# Side-chain substitutions in a minibinder against a bacterial GDSL-family lipolytic protein

The target, a bacterial lipolytic protein of the GDSL family: MAENEKPVLLALGDSLTAGYGLDMGKAWPEQVQEMLQKDGYDMRVVNAGVSGDTSAGGLARLDWALQDKPAYAVVALGANDMLRGLAPETMQRNLEAILTRLEQQGVCALLAGMHAAPNLGRDYVQRFNAVFPRLAEKHGAYFYPFLLQDVAAESDLNLGDGIHPNEAGARIIAERLYPLIEKMIKQGCPAR

The starting minibinder, 63 residues long: VKSPESSYQRYAKRKDGTLLQVQYKATPESYTVPVPVTIRYEGKTYKVKMSVKEIDELLKKFQ

The site centered on a target strand running from Arg44 to Gly49, where Asn47 made backbone hydrogen bonds with Ser7 and Gln9 of the binder's first strand. Around it, the target offered Met24 and Glu30 on one flank and a helix bearing Trp64, Gln67 and Asp68 on the other. All structures and effects on binding described here are a computational model's estimates, not measurements.

## The paired strand and its neighbors

The first mutant combined Q9I and K25F. Binder Gln9 had rested against the target's Val46, Ala48 and Ala65, hydrogen-bonding to Asp68 and the Ala65 backbone, while binder Lys25, on the second strand, lay against the target's like-charged Arg44. The pair was predicted to be very harmful, and no reliable binding pose emerged. Isoleucine cannot make glutamine's side-chain hydrogen bonds, a cost that may have outweighed any relief of repulsion.

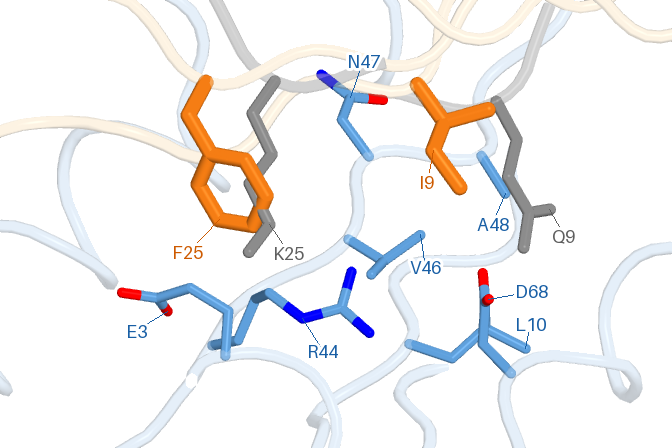
Q9I and K25F, with old side chains in gray, new ones in orange and target residues, including Arg44, Val46 and Asp68, in blue. In every panel, a dashed line is a polar contact in that particular model; a bond that most other predictions lack is treated as absent in the text.

Q23R replaced a second-strand glutamine that hydrogen-bonded to the target's Asp68. It was computed to be neutral and was not kept. The arginine formed a salt bridge with Asp68 and engaged the target's Trp64 through packing and a hydrogen bond to its backbone. However, binder Tyr11 lost contact with Trp64 and binder Arg40 lost its hydrogen bond to target Gln67, perhaps canceling the benefit.

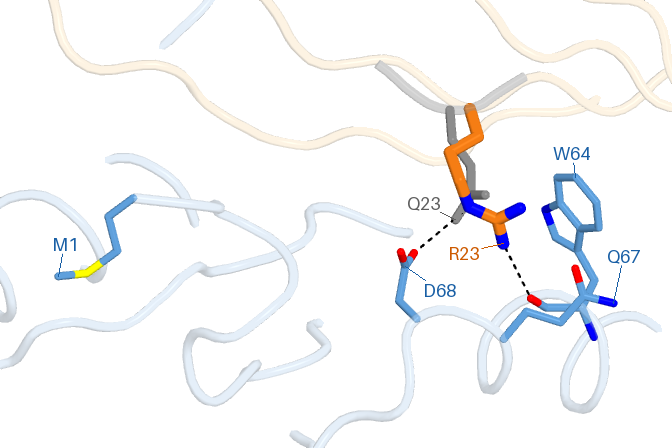
Q23R beside target Trp64, Gln67 and Asp68.

Q9R and R40K altered the binder glutamine bonded to target Asp68 and the third-strand arginine bonded to target Gln67. This mutant came out far behind the starting design in the prediction and could not be placed with confidence. Although arginine complements aspartate in charge, it may have been too long for position 9; R40K could also have contributed.

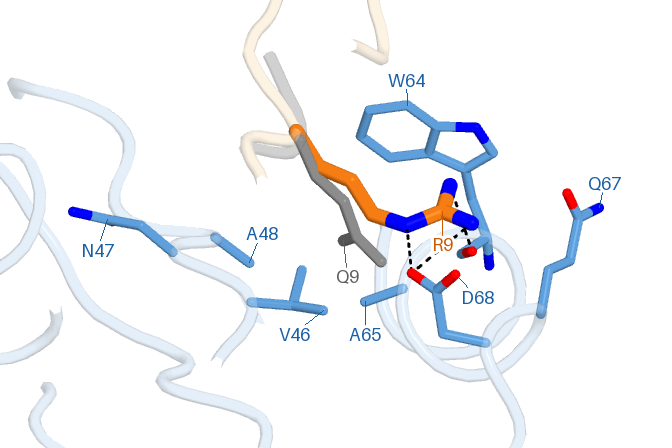
Q9R among target Val46, Ala48, Ala65 and Asp68.

Y8H came with K25R. On the first strand, binder Tyr8 had packed against target Glu30 and Asn47 and hydrogen-bonded to Glu30 and the Gly25 backbone; binder Lys25 adjoined target Arg44. The result was a large predicted loss, with no dependable pose. The shorter histidine plausibly fell short of tyrosine's partners, while arginine preserved the charge conflict.

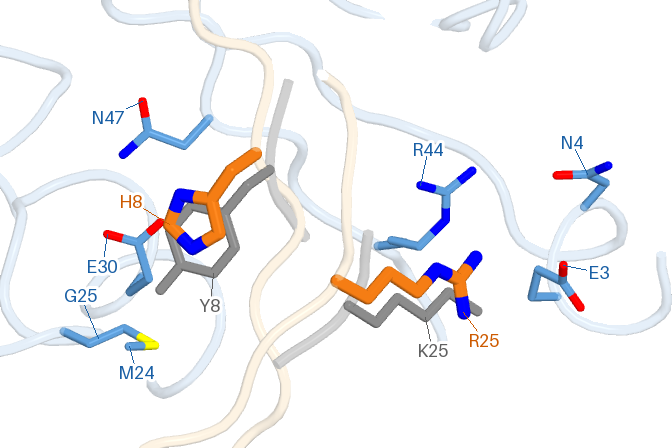
Y8H and K25R with target Gly25, Glu30, Arg44 and Asn47.

## The flanks at target Trp64 and Met24

Q21R changed a second-strand glutamine that lay against target Trp64 and hydrogen-bonded to its backbone. The substitution was predicted to impair binding. Arginine kept the packing but not the hydrogen bond, and the binder also lost Tyr11's contact with target Trp64 and Arg40's hydrogen bond to target Gln67. With nothing gained in return, these losses probably explained the decline.

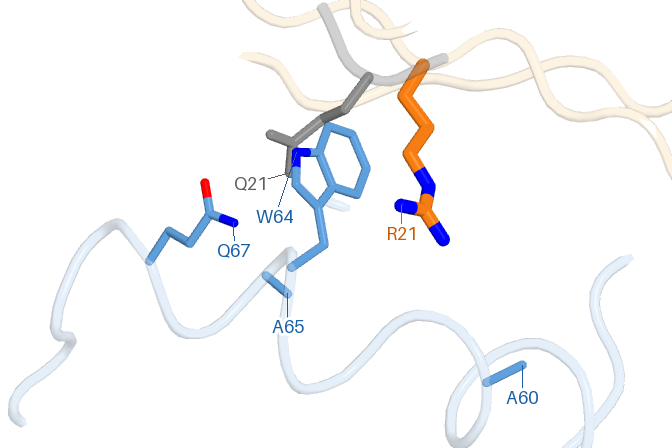
Q21R near target Trp64, Ala65 and Gln67.

Q9F and Q21M put hydrophobic residues in place of the binder glutamines bonded, respectively, to target Asp68 and the Trp64 backbone. Together they were computed to be strongly unfavorable, leaving the pose uncertain. Both amides may have been needed for polar contacts, though their shares could not be separated.

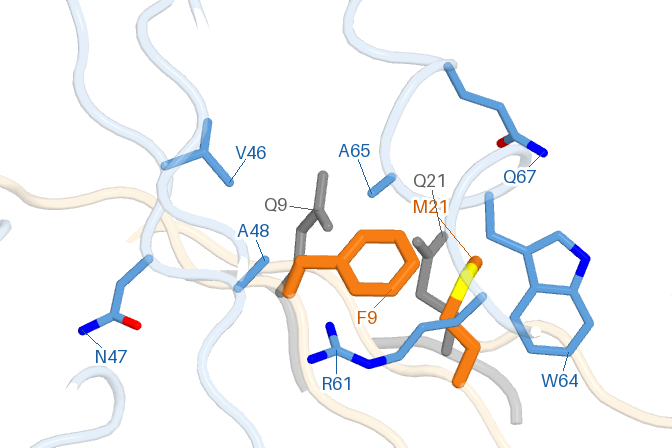
Q9F and Q21M with target Val46, Ala48 and Trp64.

Another mutant joined Q21R, at the glutamine against target Trp64, to A26R, at a second-strand alanine that only grazed target Met24. It fell far behind in the prediction and had no convincing pose. Since Q21R alone had cost less, a bulky charged group near the methionine probably added to the damage.

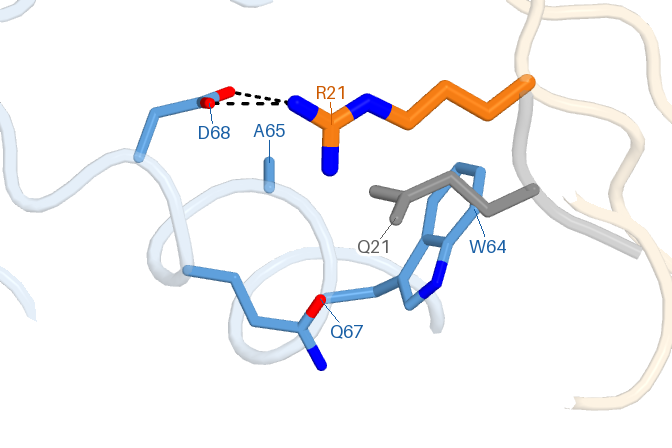
Q21R with target Trp64, Gln67 and Asp68.

P28F replaced a binder loop proline in marginal contact with target Met24. It was predicted to be harmful. Without a trustworthy pose, contacts could not explain why, although proline's rigidity may have helped shape the loop.

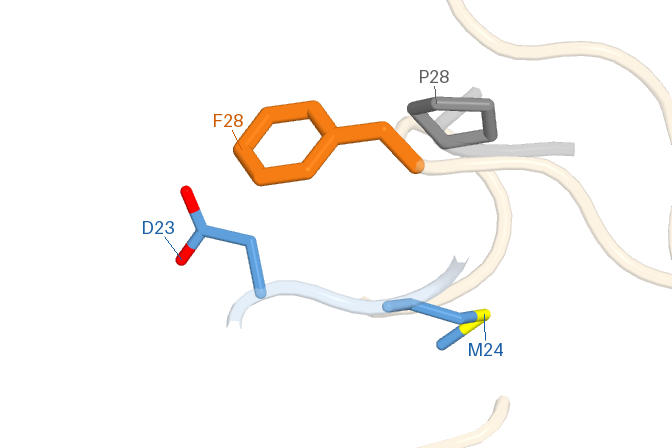
P28F near target Asp23 and Met24.

Q9I was next paired with L19Y, changing both the glutamine on the target strand and a second-strand leucine that leaned on target Trp64. The predicted loss was large, and the binder's placement was unresolved. Every mutant lacking binder Gln9 had fared similarly, which suggested a need for glutamine, although each carried a second substitution.

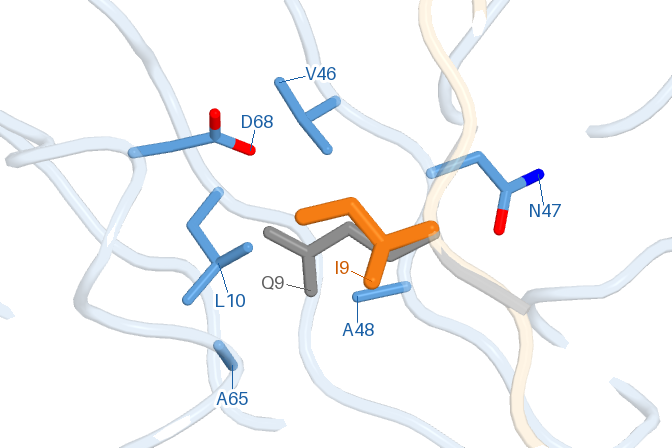
Q9I, laid onto the earlier design's pose, with target Val46, Ala48 and Asp68.

E5F and P28S changed two binder loop residues: Glu5, whose backbone hydrogen-bonded to target Gln33, and Pro28, at the fringe of target Met24. They were predicted to impair binding severely, and no clear pose was found. An exposed phenylalanine or a looser loop could have been responsible.

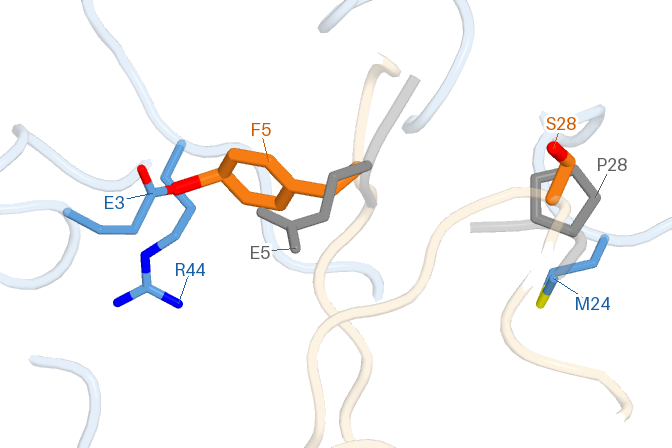
E5F and P28S with target Glu3, Met24 and Arg44.

## The target helix and the rim of the site

Y11A and Q23K were also made on the starting design. Binder Tyr11, on the first strand, had packed against target Val50, Arg61 and Trp64, and binder Gln23 had hydrogen-bonded to target Asp68. The mutant came out ahead in the prediction and became the best design so far, carrying both substitutions forward.

Binder Ala11 touched only target Val50, while binder Lys23 formed a salt bridge with Asp68, lay against Trp64 and hydrogen-bonded to its backbone. Binder Arg40 gave up its hydrogen bond to target Gln67 and settled against Trp64, and binder Gln9 lost its bond to target Ala65. The new charge pair may have helped, as may the room left by the tyrosine; neither substitution was tested alone.

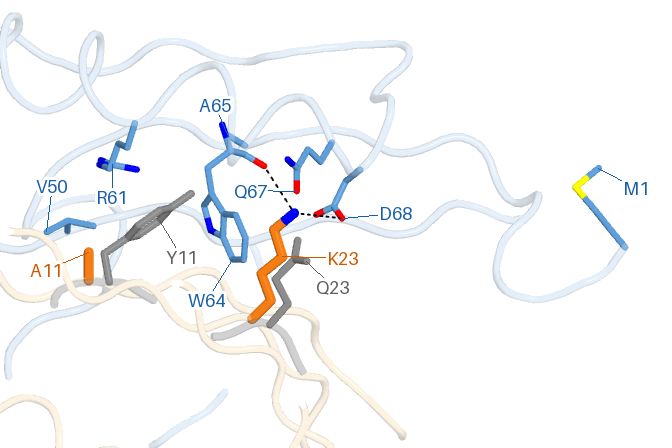
Y11A and Q23K with target Val50, Arg61, Trp64 and Asp68.

R40G removed the third-strand side chain that now rested on target Trp64. It was computed to be favorable and was carried forward in the new best design so far. Glycine scarcely reached Trp64, but binder Lys23 gained a hydrogen bond to target Gln67, and binder Ala26 and Pro28 closed onto target Met24. Removing bulk on one flank apparently let the sheet sit better across the site.

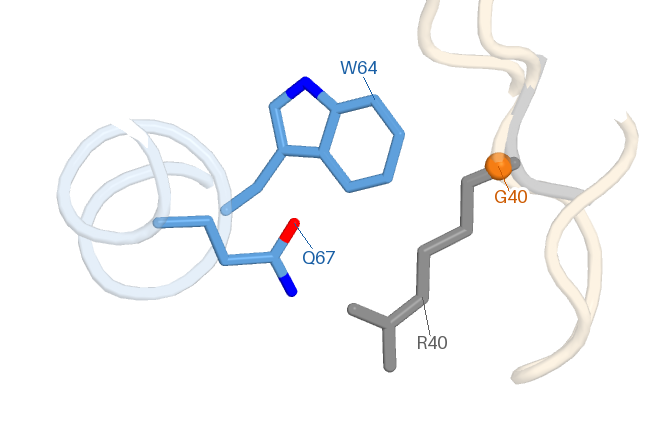
R40G beside target Trp64 and Gln67.

E5F was then combined with R10N. Binder Glu5 lay near the target's like-charged Glu3 and retained its backbone bond to Gln33, while binder Arg10, on the first strand, just brushed target Val50. The pair was predicted to be very harmful relative to the best design so far, with no credible pose. Both mutants containing E5F had done badly, but the contacts offered no clear reason.

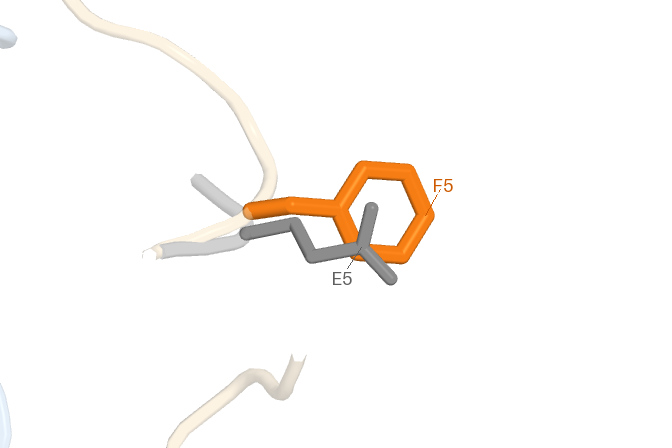
E5F, laid onto the earlier design's pose, with no target residue close enough to be drawn.

K25N and P28V replaced the binder lysine against target Arg44 and the proline now against target Met24. The combination was predicted to be harmless but no improvement, and was not kept. Both new residues made only glancing contact with those partners, so reduced repulsion may have balanced reduced packing.

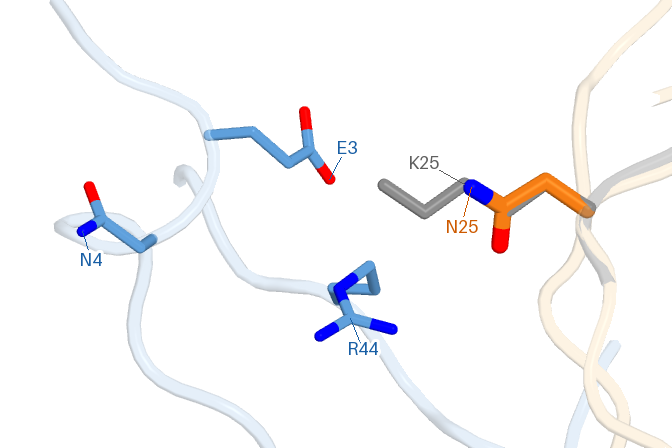
K25N near target Glu3, Asn4 and Arg44.

K23Q and G40F replaced the binder lysine that engaged target Trp64, Gln67 and Asp68 and the glycine beside Trp64. This mutant was computed to be strongly unfavorable. Binder Gln23 made only a hydrogen bond to Asp68, and binder Phe40 pressed on Trp64. Binder Gln9 gained contacts with target Trp64 and the Ala65 backbone, but binder Tyr8 parted from target Met24. The missing salt bridge and the restored bulk could both have mattered.

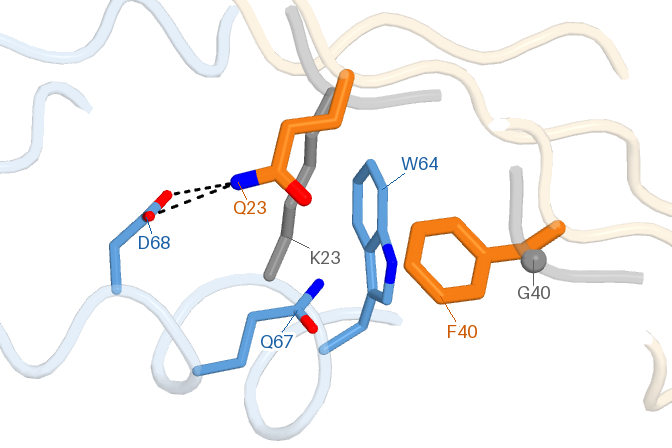
K23Q and G40F with target Trp64, Gln67 and Asp68.

Q21H exchanged a binder glutamine that by now only packed against target Trp64. It came out level in the prediction and was not adopted. Histidine touched both Arg61 and Trp64 of the target, but binder Ala11 left target Val50, and binder Lys23 lost its hydrogen bonds to Gln67 and the Trp64 backbone. Gains and losses presumably offset each other.

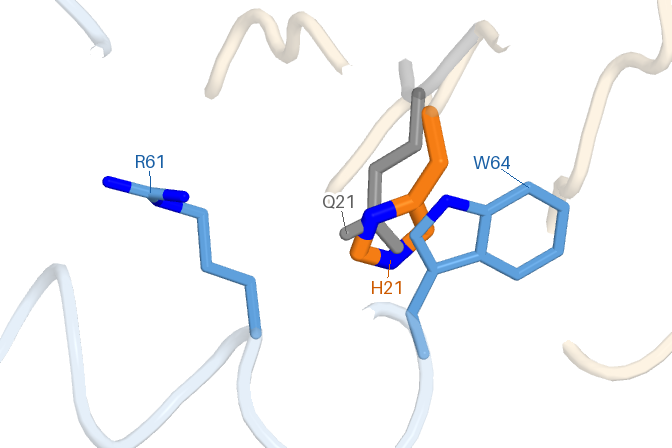
Q21H with target Arg61 and Trp64.

G40M added a flexible hydrophobic side chain where the binder's glycine had hardly met target Trp64. It brought a large predicted loss. Methionine packed against Trp64, but binder Lys23 lost its bond to target Gln67, and binder Tyr8 and Ala26 drew away from target Met24. As with arginine and phenylalanine here, a local contact seemed to come at the expense of the wider fit.

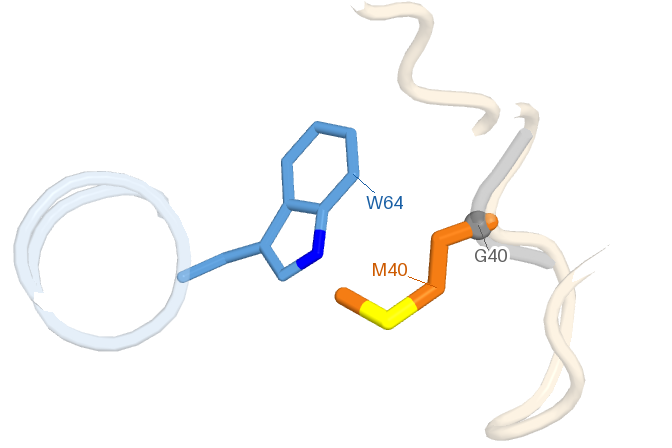
G40M beside target Trp64.

## The interface as a whole

The best design overall carried Y11A, Q23K and R40G. It came out far ahead of the starting design in the prediction, with a confidently modeled interface.

Its sequence: VKSPESSYQRAAKRKDGTLLQVKYKATPESYTVPVPVTIGYEGKTYKVKMSVKEIDELLKKFQ

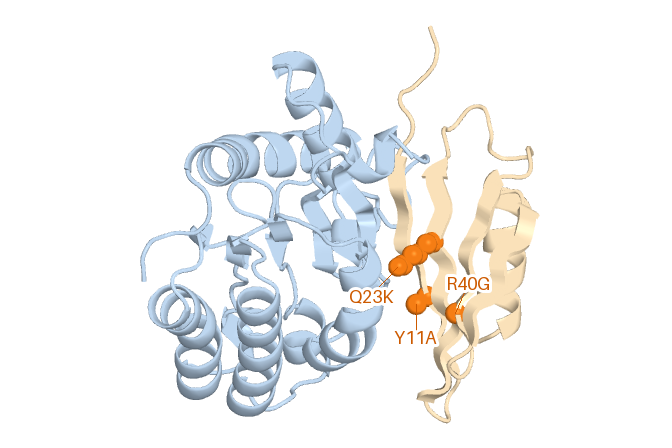
The final complex, with the target in pale blue, the binder in pale orange and the side chains that differ from the start as orange spheres.

The predictions favored a binder strand paired with target Asn47 through binder Ser7 and Gln9, with Tyr8 reaching target Glu30 and the Gln9 amide reaching target Asp68. Facing the target helix, they favored lysine at binder position 23 for a salt bridge to Asp68, together with alanine at 11, glutamine or histidine at 21 against Trp64, and glycine at 40. On the other flank, binder Tyr8, Ala26, Pro28 and Val52 gathered around target Met24, although valine at 28 was tolerated alongside asparagine at 25.

The predictions argued against large side chains at binder position 40, arginine at 21 and phenylalanine at 28. On the weaker evidence of double mutants, they also discouraged replacing binder Glu5, Tyr8 or Gln9. Overall, they favored keeping the strand's polar contacts and leaving room around the target's Trp64 over packing more bulk against it.